The target is small ribosomal subunit protein eS24 from TACK group archaea, or possibly one domain of it. Its site comprises a strand near the N-terminus, a neighbouring helix and the adjoining loops.

Target sequence: MMLMQYQVKVLRDVENKVLNRRELILRIHHANTRTPTRAEVRELASSMFSAPQNLIVVRSLKTITGTNVTEAHVHIYRDEKTLEEVEPKHVKIRNFGKREEEKEEGKRAEKKGRK

Starting nanobody: QWQLVESGGGLVQAGGSLRLSCTASGFDSNIRMRGWYRQTAGNEREWVAFISKNRFIIYADSVKGRFTISRDNAKNTVYLQMNSLKPEDTAVYYCAALLSSGNATSWGQGTPVTVSS

Predicted structure:
Amino acid sequence: MMLMQYQVKVLRDVENKVLNRRELILRIHHANTRTPTRAEVRELASSMFSAPQNLIVVRSLKTITGTNVTEAHVHIYRDEKTLEEVEPKHVKIRNFGKREEEKEEGKRAEKKGRK
Amino acid sequence: QWQLVESGGGLVQAGGSLRLSCTASGFDSNIRMRGWYRQTAGNEREWVAFISKNRFIIYADSVKGRFTISRDNAKNTVYLQMNSLKPEDTAVYYCAALLSSGNATSWGQGTPVTVSS
């Protein structure tokens, strides 16, 4: 079984001290036509920057048409609270799966308790 | 506590080759990623190459086509074959292991590599 090989260049690396997050643009060259998954991008970013995967969010993942190159916009947070407060809900769902019911349940419970 | 031990560094002329080794003492089943960083004086460590247990290998663009990462599971060792070395590759090379439990990174002591022109 052959391991997938990626070559990664960091195109942008900005520290956002206000949001306590690191903002990255990665260029990923992949040897076949398969785009790396968001989970794979989080794992490689975890390795590259020594950061926990649960604090890494792939904001966007776009393959350049007709190429084996994908650009990833990645955020690395300092703590989970900041990530939960700052990242849009749809981005969190794409990265970590369905937490929507927990947040919607909290909103519904709040509405019930404040009629 | 277990350790990562690097070896294979040294002085080499530009265009030459070196092979770095990283052996993990007493630890093999909890490592999800193994790889190499390098550090020049006054700068942060920068990543070079990583190999996962069974999914992928990644390389920094700066070492594209010149470096090859591989592993020998029987020896619990990861290798970095460095070919076509340039003066810009001069650094202290650290091996790293990322563990399955949590996201802790373990570091080796570093092995210096000097590439002279």
């Amino acid at each position: 079984m052959m391991l997938m090989q990626y070559q990664v260049k960091v195109l942008r690396d900005v520290e956002n001290k206000v949001l306590n997050r690191r903002e990255l643009i990665l260029r990923i060259h992949h040897a076949n036509t398969r785009t790396p998954t968001r989970a794979e991008v989080r794992e490689l970013a975890s390795s590259m920057f020594s950061a926990p995967q649960n604090l890494i969010v792939v904001r966007s993942l776009k393959t350049i048409t007709g190429t084996n190159v994908t650009e990833a916009h990645v955020h690395i947070y300092r703590d989970e609270k900041t990530l939960e407060e700052v990242e849009p809900k749809h981005v969190k769902i794409r990265n970590f799966g369905k937490r929507e019911e927990e947040k919607e349940e909290g909103k519904r419970a709040e509405k019930k308790g404040r009629k | 506590q277990w350790q990562l031990v690097e070896s294979g560094g040294g002085l080499v002329q530009a265009g030459g080759s070196l092979r770095l080794s990283c052996t993990a003492s007493g630890f093999d089943s909890n490592i999800r990623m193994r790889g190499w960083y390098r550090q020049t004086a006054g700068n942060e460590r920068e990543w070079v190459a990583f190999i996962s247990k069974n999914r992928f290998i990644i390389y920094a663009d700066s070492v594209k086509g010149r470096f090859t990462i591989s592993r020998d599971n029987a020896k619990n060792t990861v290798y970095l074959q460095m070919n076509s070395l340039k003066p810009e590759d001069t650094a202290v090379y650290y091996c790293a292991a990322l563990l399955s439990s949590g996201n802790a990174t373990s570091w080796g002591q570093g092995t210096p590599v000097t590439v002279s022109s």

All structures and binding outcomes here are computed, and none has been measured experimentally. Numbering is sequential along each chain and follows no antibody scheme.

Initially, the binder's CDR2 pairs backbone to backbone with target M4, Y6 and V8, while its other loops and framework meet the target from E43 to P52. Each mutant carries swaps in the binder and is compared with the parent, the best design so far.

What do R32F and L98R do?

Result: The mutant is predicted to bind better and becomes the parent. In CDR3, leucine only rests against target S47, whereas arginine also hydrogen-bonds to target S46 and A51. These bonds may outweigh the loss in CDR1, where a salt bridge to target E43 gives way to glancing contact.

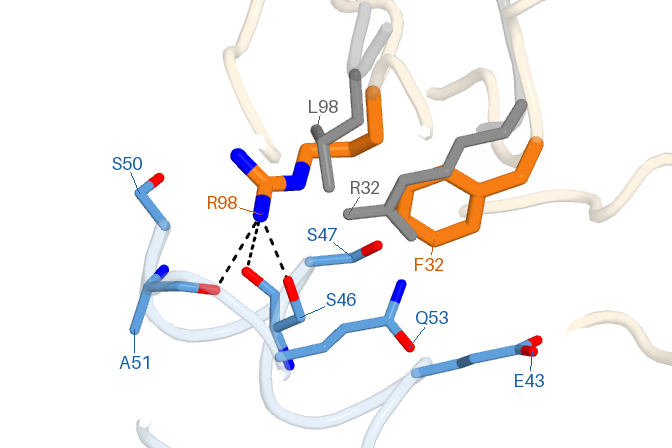
R32F and L98R near target E43, S46 and A51, with old side chains gray, new ones orange and target residues blue. Here and below, any dashes link polar atoms that lie close in one sampled model; the discussion ignores those that don't recur across predictions.

How do F56I and I58Y in CDR2 fare?

Result: This is expected to be a much stronger binder, and both swaps are kept. Isoleucine retains target M4, Y6 and E40 but gives up E43 and L44. Y58 keeps its predecessor's partners, target Y6 and L44, and binder F50 gains target L44 and M48. Redistributing the bulk may fit this hydrophobic patch better.

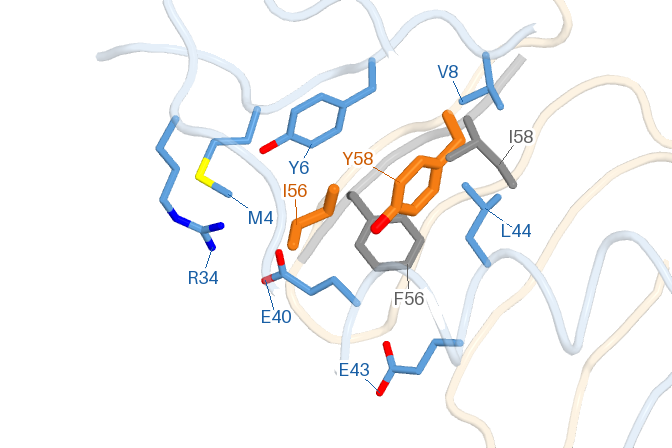
F56I and I58Y beside target M4, Y6, E40 and L44.

What about I56F with A104G?

Result: Predicted binding is far worse. The restored ring reaches target V8, I28, P36 and L44, leaving M4, and the binder shifts. Position 104 has no lasting contact either way, so crowding at 56 is the likelier cause.

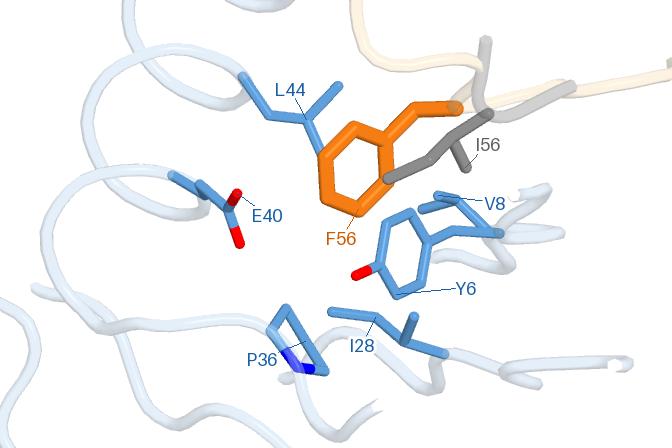
I56F near target Y6, I28 and P36, with the parent laid onto the new pose.

What follows from F32E and Y58K?

Result: A much weaker binder is expected, with no reliable placement on the target. In this parent, F32 lies against target E43 and Q53, and Y58 against target Y6 and L44. Glutamate may repel E43, and lysine would put charge on a hydrophobic surface.

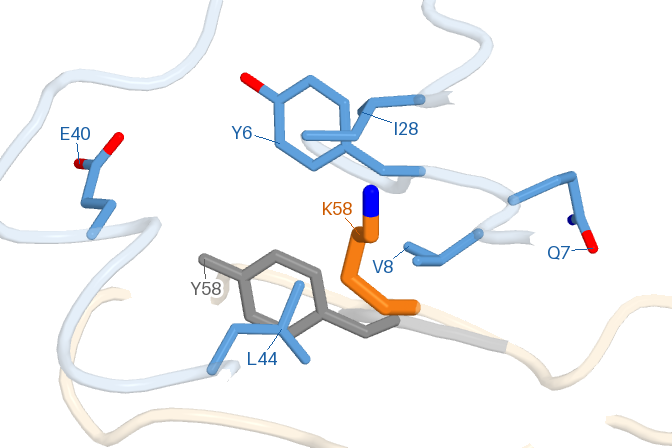
Y58K laid onto the parent's pose, near target Y6 and L44.

How do Y59Q and R98Y affect binding?

Result: The pair is predicted to be very harmful, leaving the binding geometry uncertain. Y59 had paired with the target strand through its backbone, which glutamine could also do. Tyrosine, however, probably cannot reproduce arginine's bonds to target S46 and A51.

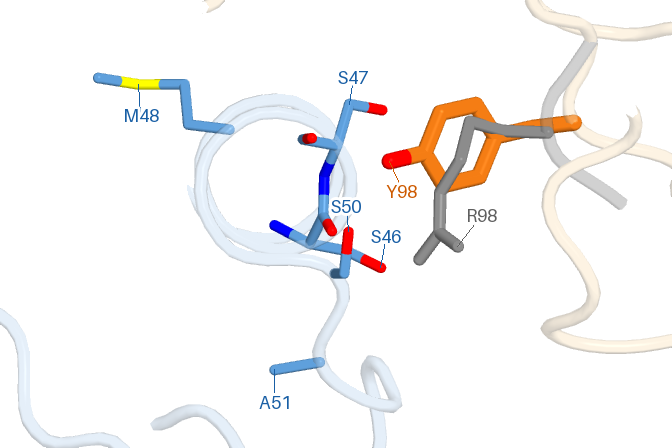
R98Y laid onto the parent's pose, near target S46, S47 and A51.

What happens with I56L and Y58G?

Result: The mutant is predicted to bind worse. Leucine keeps isoleucine's contacts and adds target E43, but glycine hardly reaches target Y6 and L44. Removing the ring plausibly leaves that patch poorly covered.

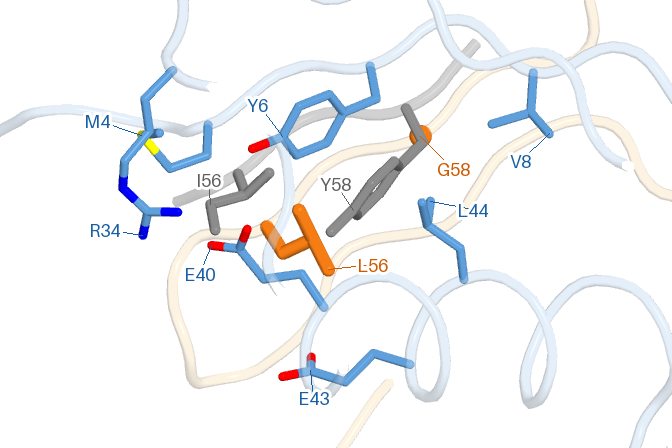
I56L and Y58G beside target Y6, E43 and L44.

Do R55G and I57T make a difference?

Result: They are predicted to be helpful and pass into the parent. Position 55 only grazes target M4 before and after. Threonine keeps the strand pairing and trades packing against target Q5 for another hydrogen bond to the M4 backbone. Binder N103 also gains target S50 and A51. Either swap could be responsible.

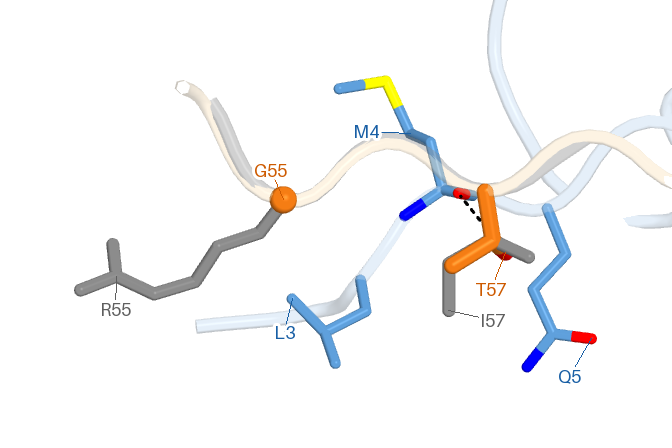
R55G and I57T beside target L3, M4 and Q5.

What do Y58N and R98F bring?

Result: Binding is predicted to be far worse, and no trustworthy arrangement emerges. Asparagine offers target Y6 and L44 less surface than tyrosine, while a phenyl ring cannot replace arginine's hydrogen bonds to target S46. Both losses may matter.

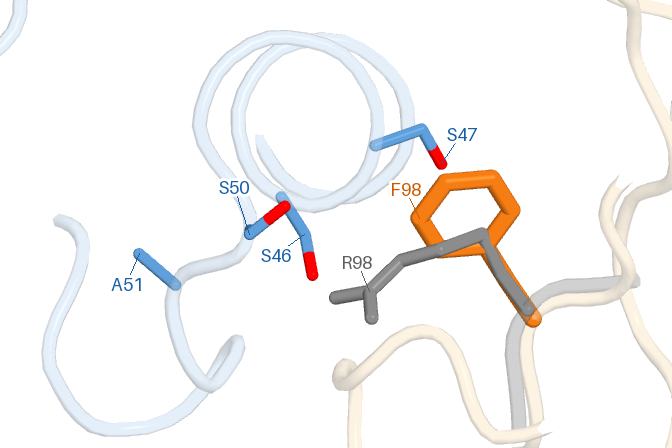
R98F laid onto the parent's pose, near target S46 and S47.

How does I56F combine with R98G?

Result: This is expected to be a far weaker binder. F56 adds target R34 to its contacts, but glycine loses arginine's hold on target S46 and S47. The binder moves and its F32 loses its packing, suggesting a loosened grip on the helix.

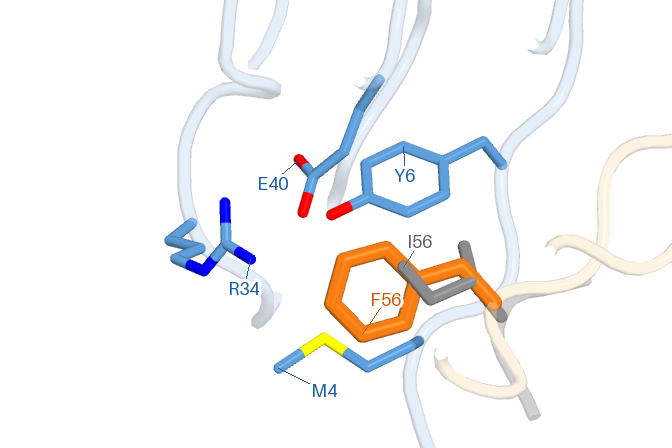
I56F among target M4, Y6, R34 and E40.

What comes of I56R and Y58A?

Result: The swaps are predicted to be very harmful. Arginine forms a salt bridge with target E40 but abandons M4 and Y6, and alanine scarcely meets target Y6 and L44. One charge pair apparently cannot replace the hydrophobic packing.

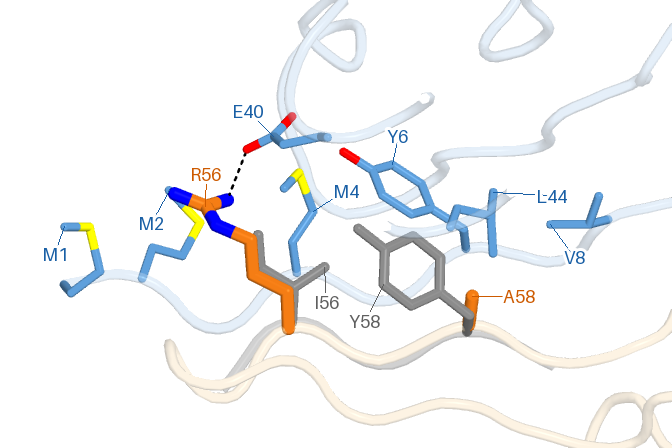
I56R and Y58A near target M4, Y6, E40 and L44.

What about G55R with Y59A?

Result: A weaker binder is expected. Arginine, like glycine, only brushes target M4, and alanine keeps the backbone bonds to target Y6 and V8. The contacts do not explain the decline.

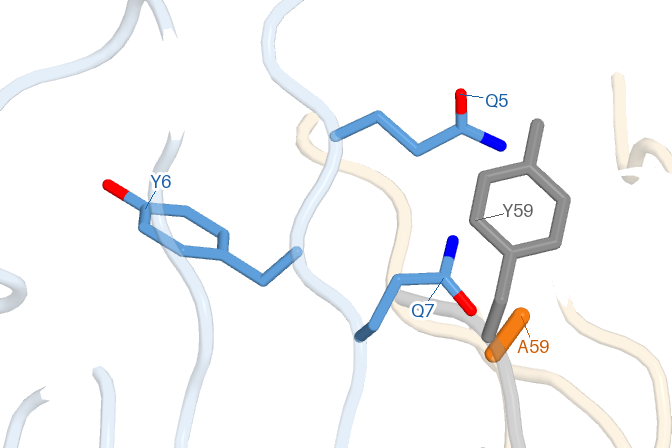
Y59A beside target Q5, Y6 and Q7.

How do S100D and N103I in CDR3 fare?

Result: This mutant is predicted to bind worse. D100 gains a backbone hydrogen bond to target Q53, but I103 keeps only target P52, losing S50 and A51. Binder F32 also loses its packing, so the losses seem to exceed the gains.

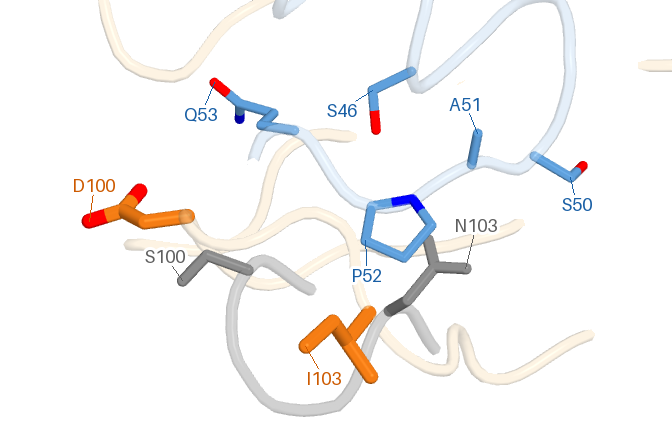
S100D and N103I near target S50, A51, P52 and Q53.

What do T57Q and Y59N do?

Result: They are predicted to be harmless, with binding about level, so the parent stays. Both positions keep their backbone pairing, while glutamine adds target Q5 and asparagine target Q7. Reliance on the backbone may explain this tolerance.

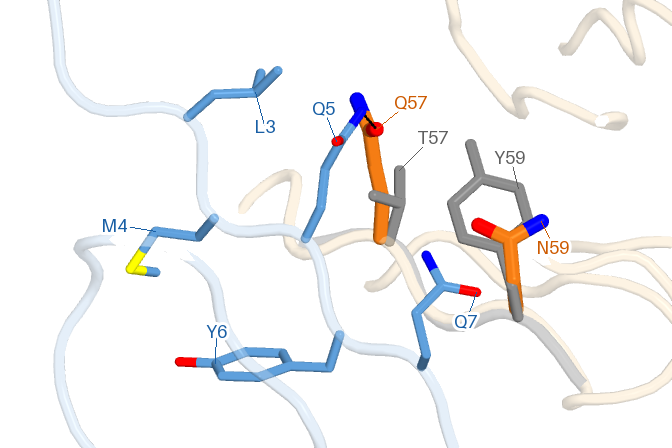
T57Q and Y59N along target M4, Q5, Y6 and Q7.

What follows from T57W and N103Y?

Result: Predicted binding is much worse. Tryptophan preserves the pairing and leans on target L3 and Q5, but Y103 loses the target loop from S50 to P52. The binder shifts and its F32 contacts go, perhaps because one or both new rings fit poorly.

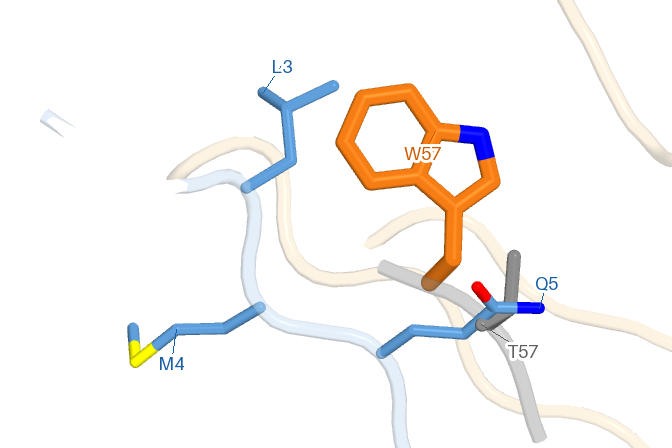
T57W beside target L3, M4 and Q5.

How do F32R and Y58T affect binding?

Result: The mutant is expected to be a much weaker binder and cannot be placed with confidence. The ring at 32 had covered target E43, S46 and Q53, and the ring at 58 target Y6 and L44. Losing both probably removes too much packing.

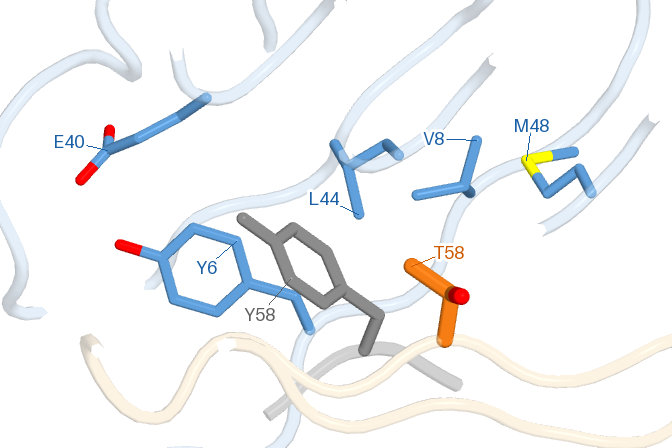
Y58T near target Y6, V8 and L44.

What happens with R98T and N103E?

Result: The pair is predicted to be harmful. Neither new residue holds steady contact, where the old ones hydrogen-bond to target S46 and S50. Threonine is probably too short, and glutamate lacks asparagine's side-chain hydrogen-bond donor.

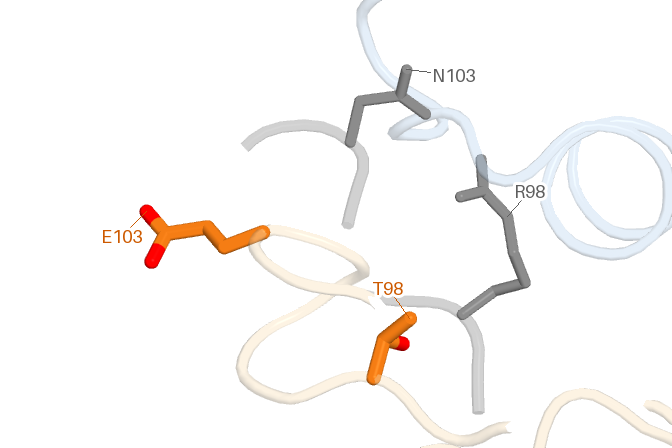
R98T and N103E, with the parent laid onto the new pose and no target residue near enough to draw.

Do Y59P and N103S make a difference?

Result: Binding is predicted to be far worse, with the binder's position unresolved. Proline lacks a backbone NH, which likely disrupts pairing with target Y6 and V8. Serine may also fall short of target S50, which asparagine reaches.

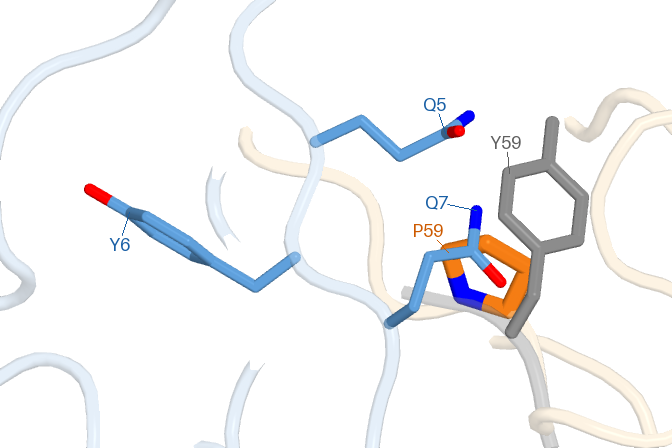
Y59P beside target Q5, Y6 and Q7.

What comes of F32M and I56W?

Result: A far weaker binder is expected. Tryptophan hydrogen-bonds to target E40 and reaches target R34 but loses Y6. Methionine only skims target E43, where phenylalanine had packed, and the binder shifts. Excess bulk at 56 and poorer packing at 32 may both contribute.

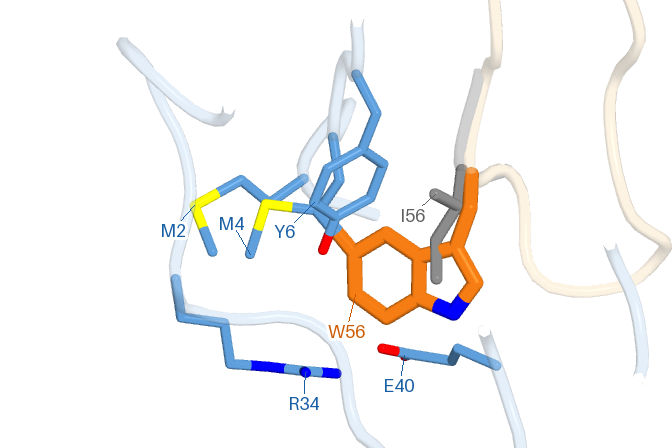
I56W among target M4, Y6, R34 and E40.

The best design overall carries R32F, R55G, F56I, I57T, I58Y and L98R. It is predicted to bind far better than the starting nanobody, through a confidently modelled interface.

Final sequence: QWQLVESGGGLVQAGGSLRLSCTASGFDSNIFMRGWYRQTAGNEREWVAFISKNGITYYADSVKGRFTISRDNAKNTVYLQMNSLKPEDTAVYYCAARLSSGNATSWGQGTPVTVSS

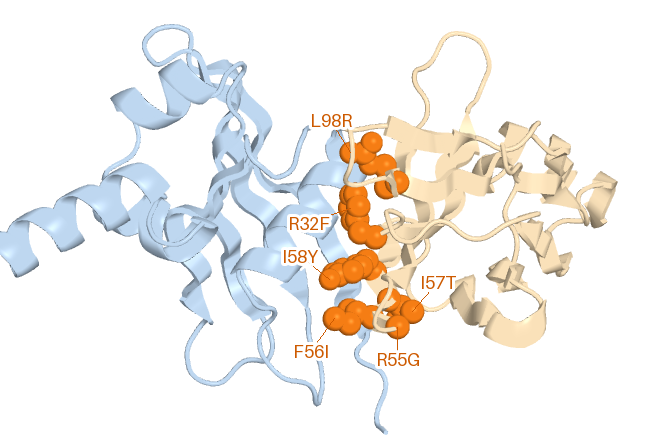
The final complex, with the target pale blue, the binder pale orange and side chains that differ from the start as orange spheres.

Because the swaps come in pairs, preferences at single positions are inferences. Along the target strand, the predictions favor unbroken backbone pairing from binder positions 57, 59 and 61, with threonine at 57, glycine nearby at 55 and some side-chain freedom at 57 and 59. Over target M4, Y6 and L44, they favor a medium aliphatic residue at 56 together with tyrosine at 58, flanked by binder W47 and F50. At the helix and following loop, they favor phenylalanine at 32, the long hydrogen-bond donor arginine at 98 and asparagine at 103.

The predictions argue against aromatic or charged residues at 56, small or charged ones at 58, proline at 59, and swaps at 98 or 103 that give up the hydrogen bonds to target S46 and S50.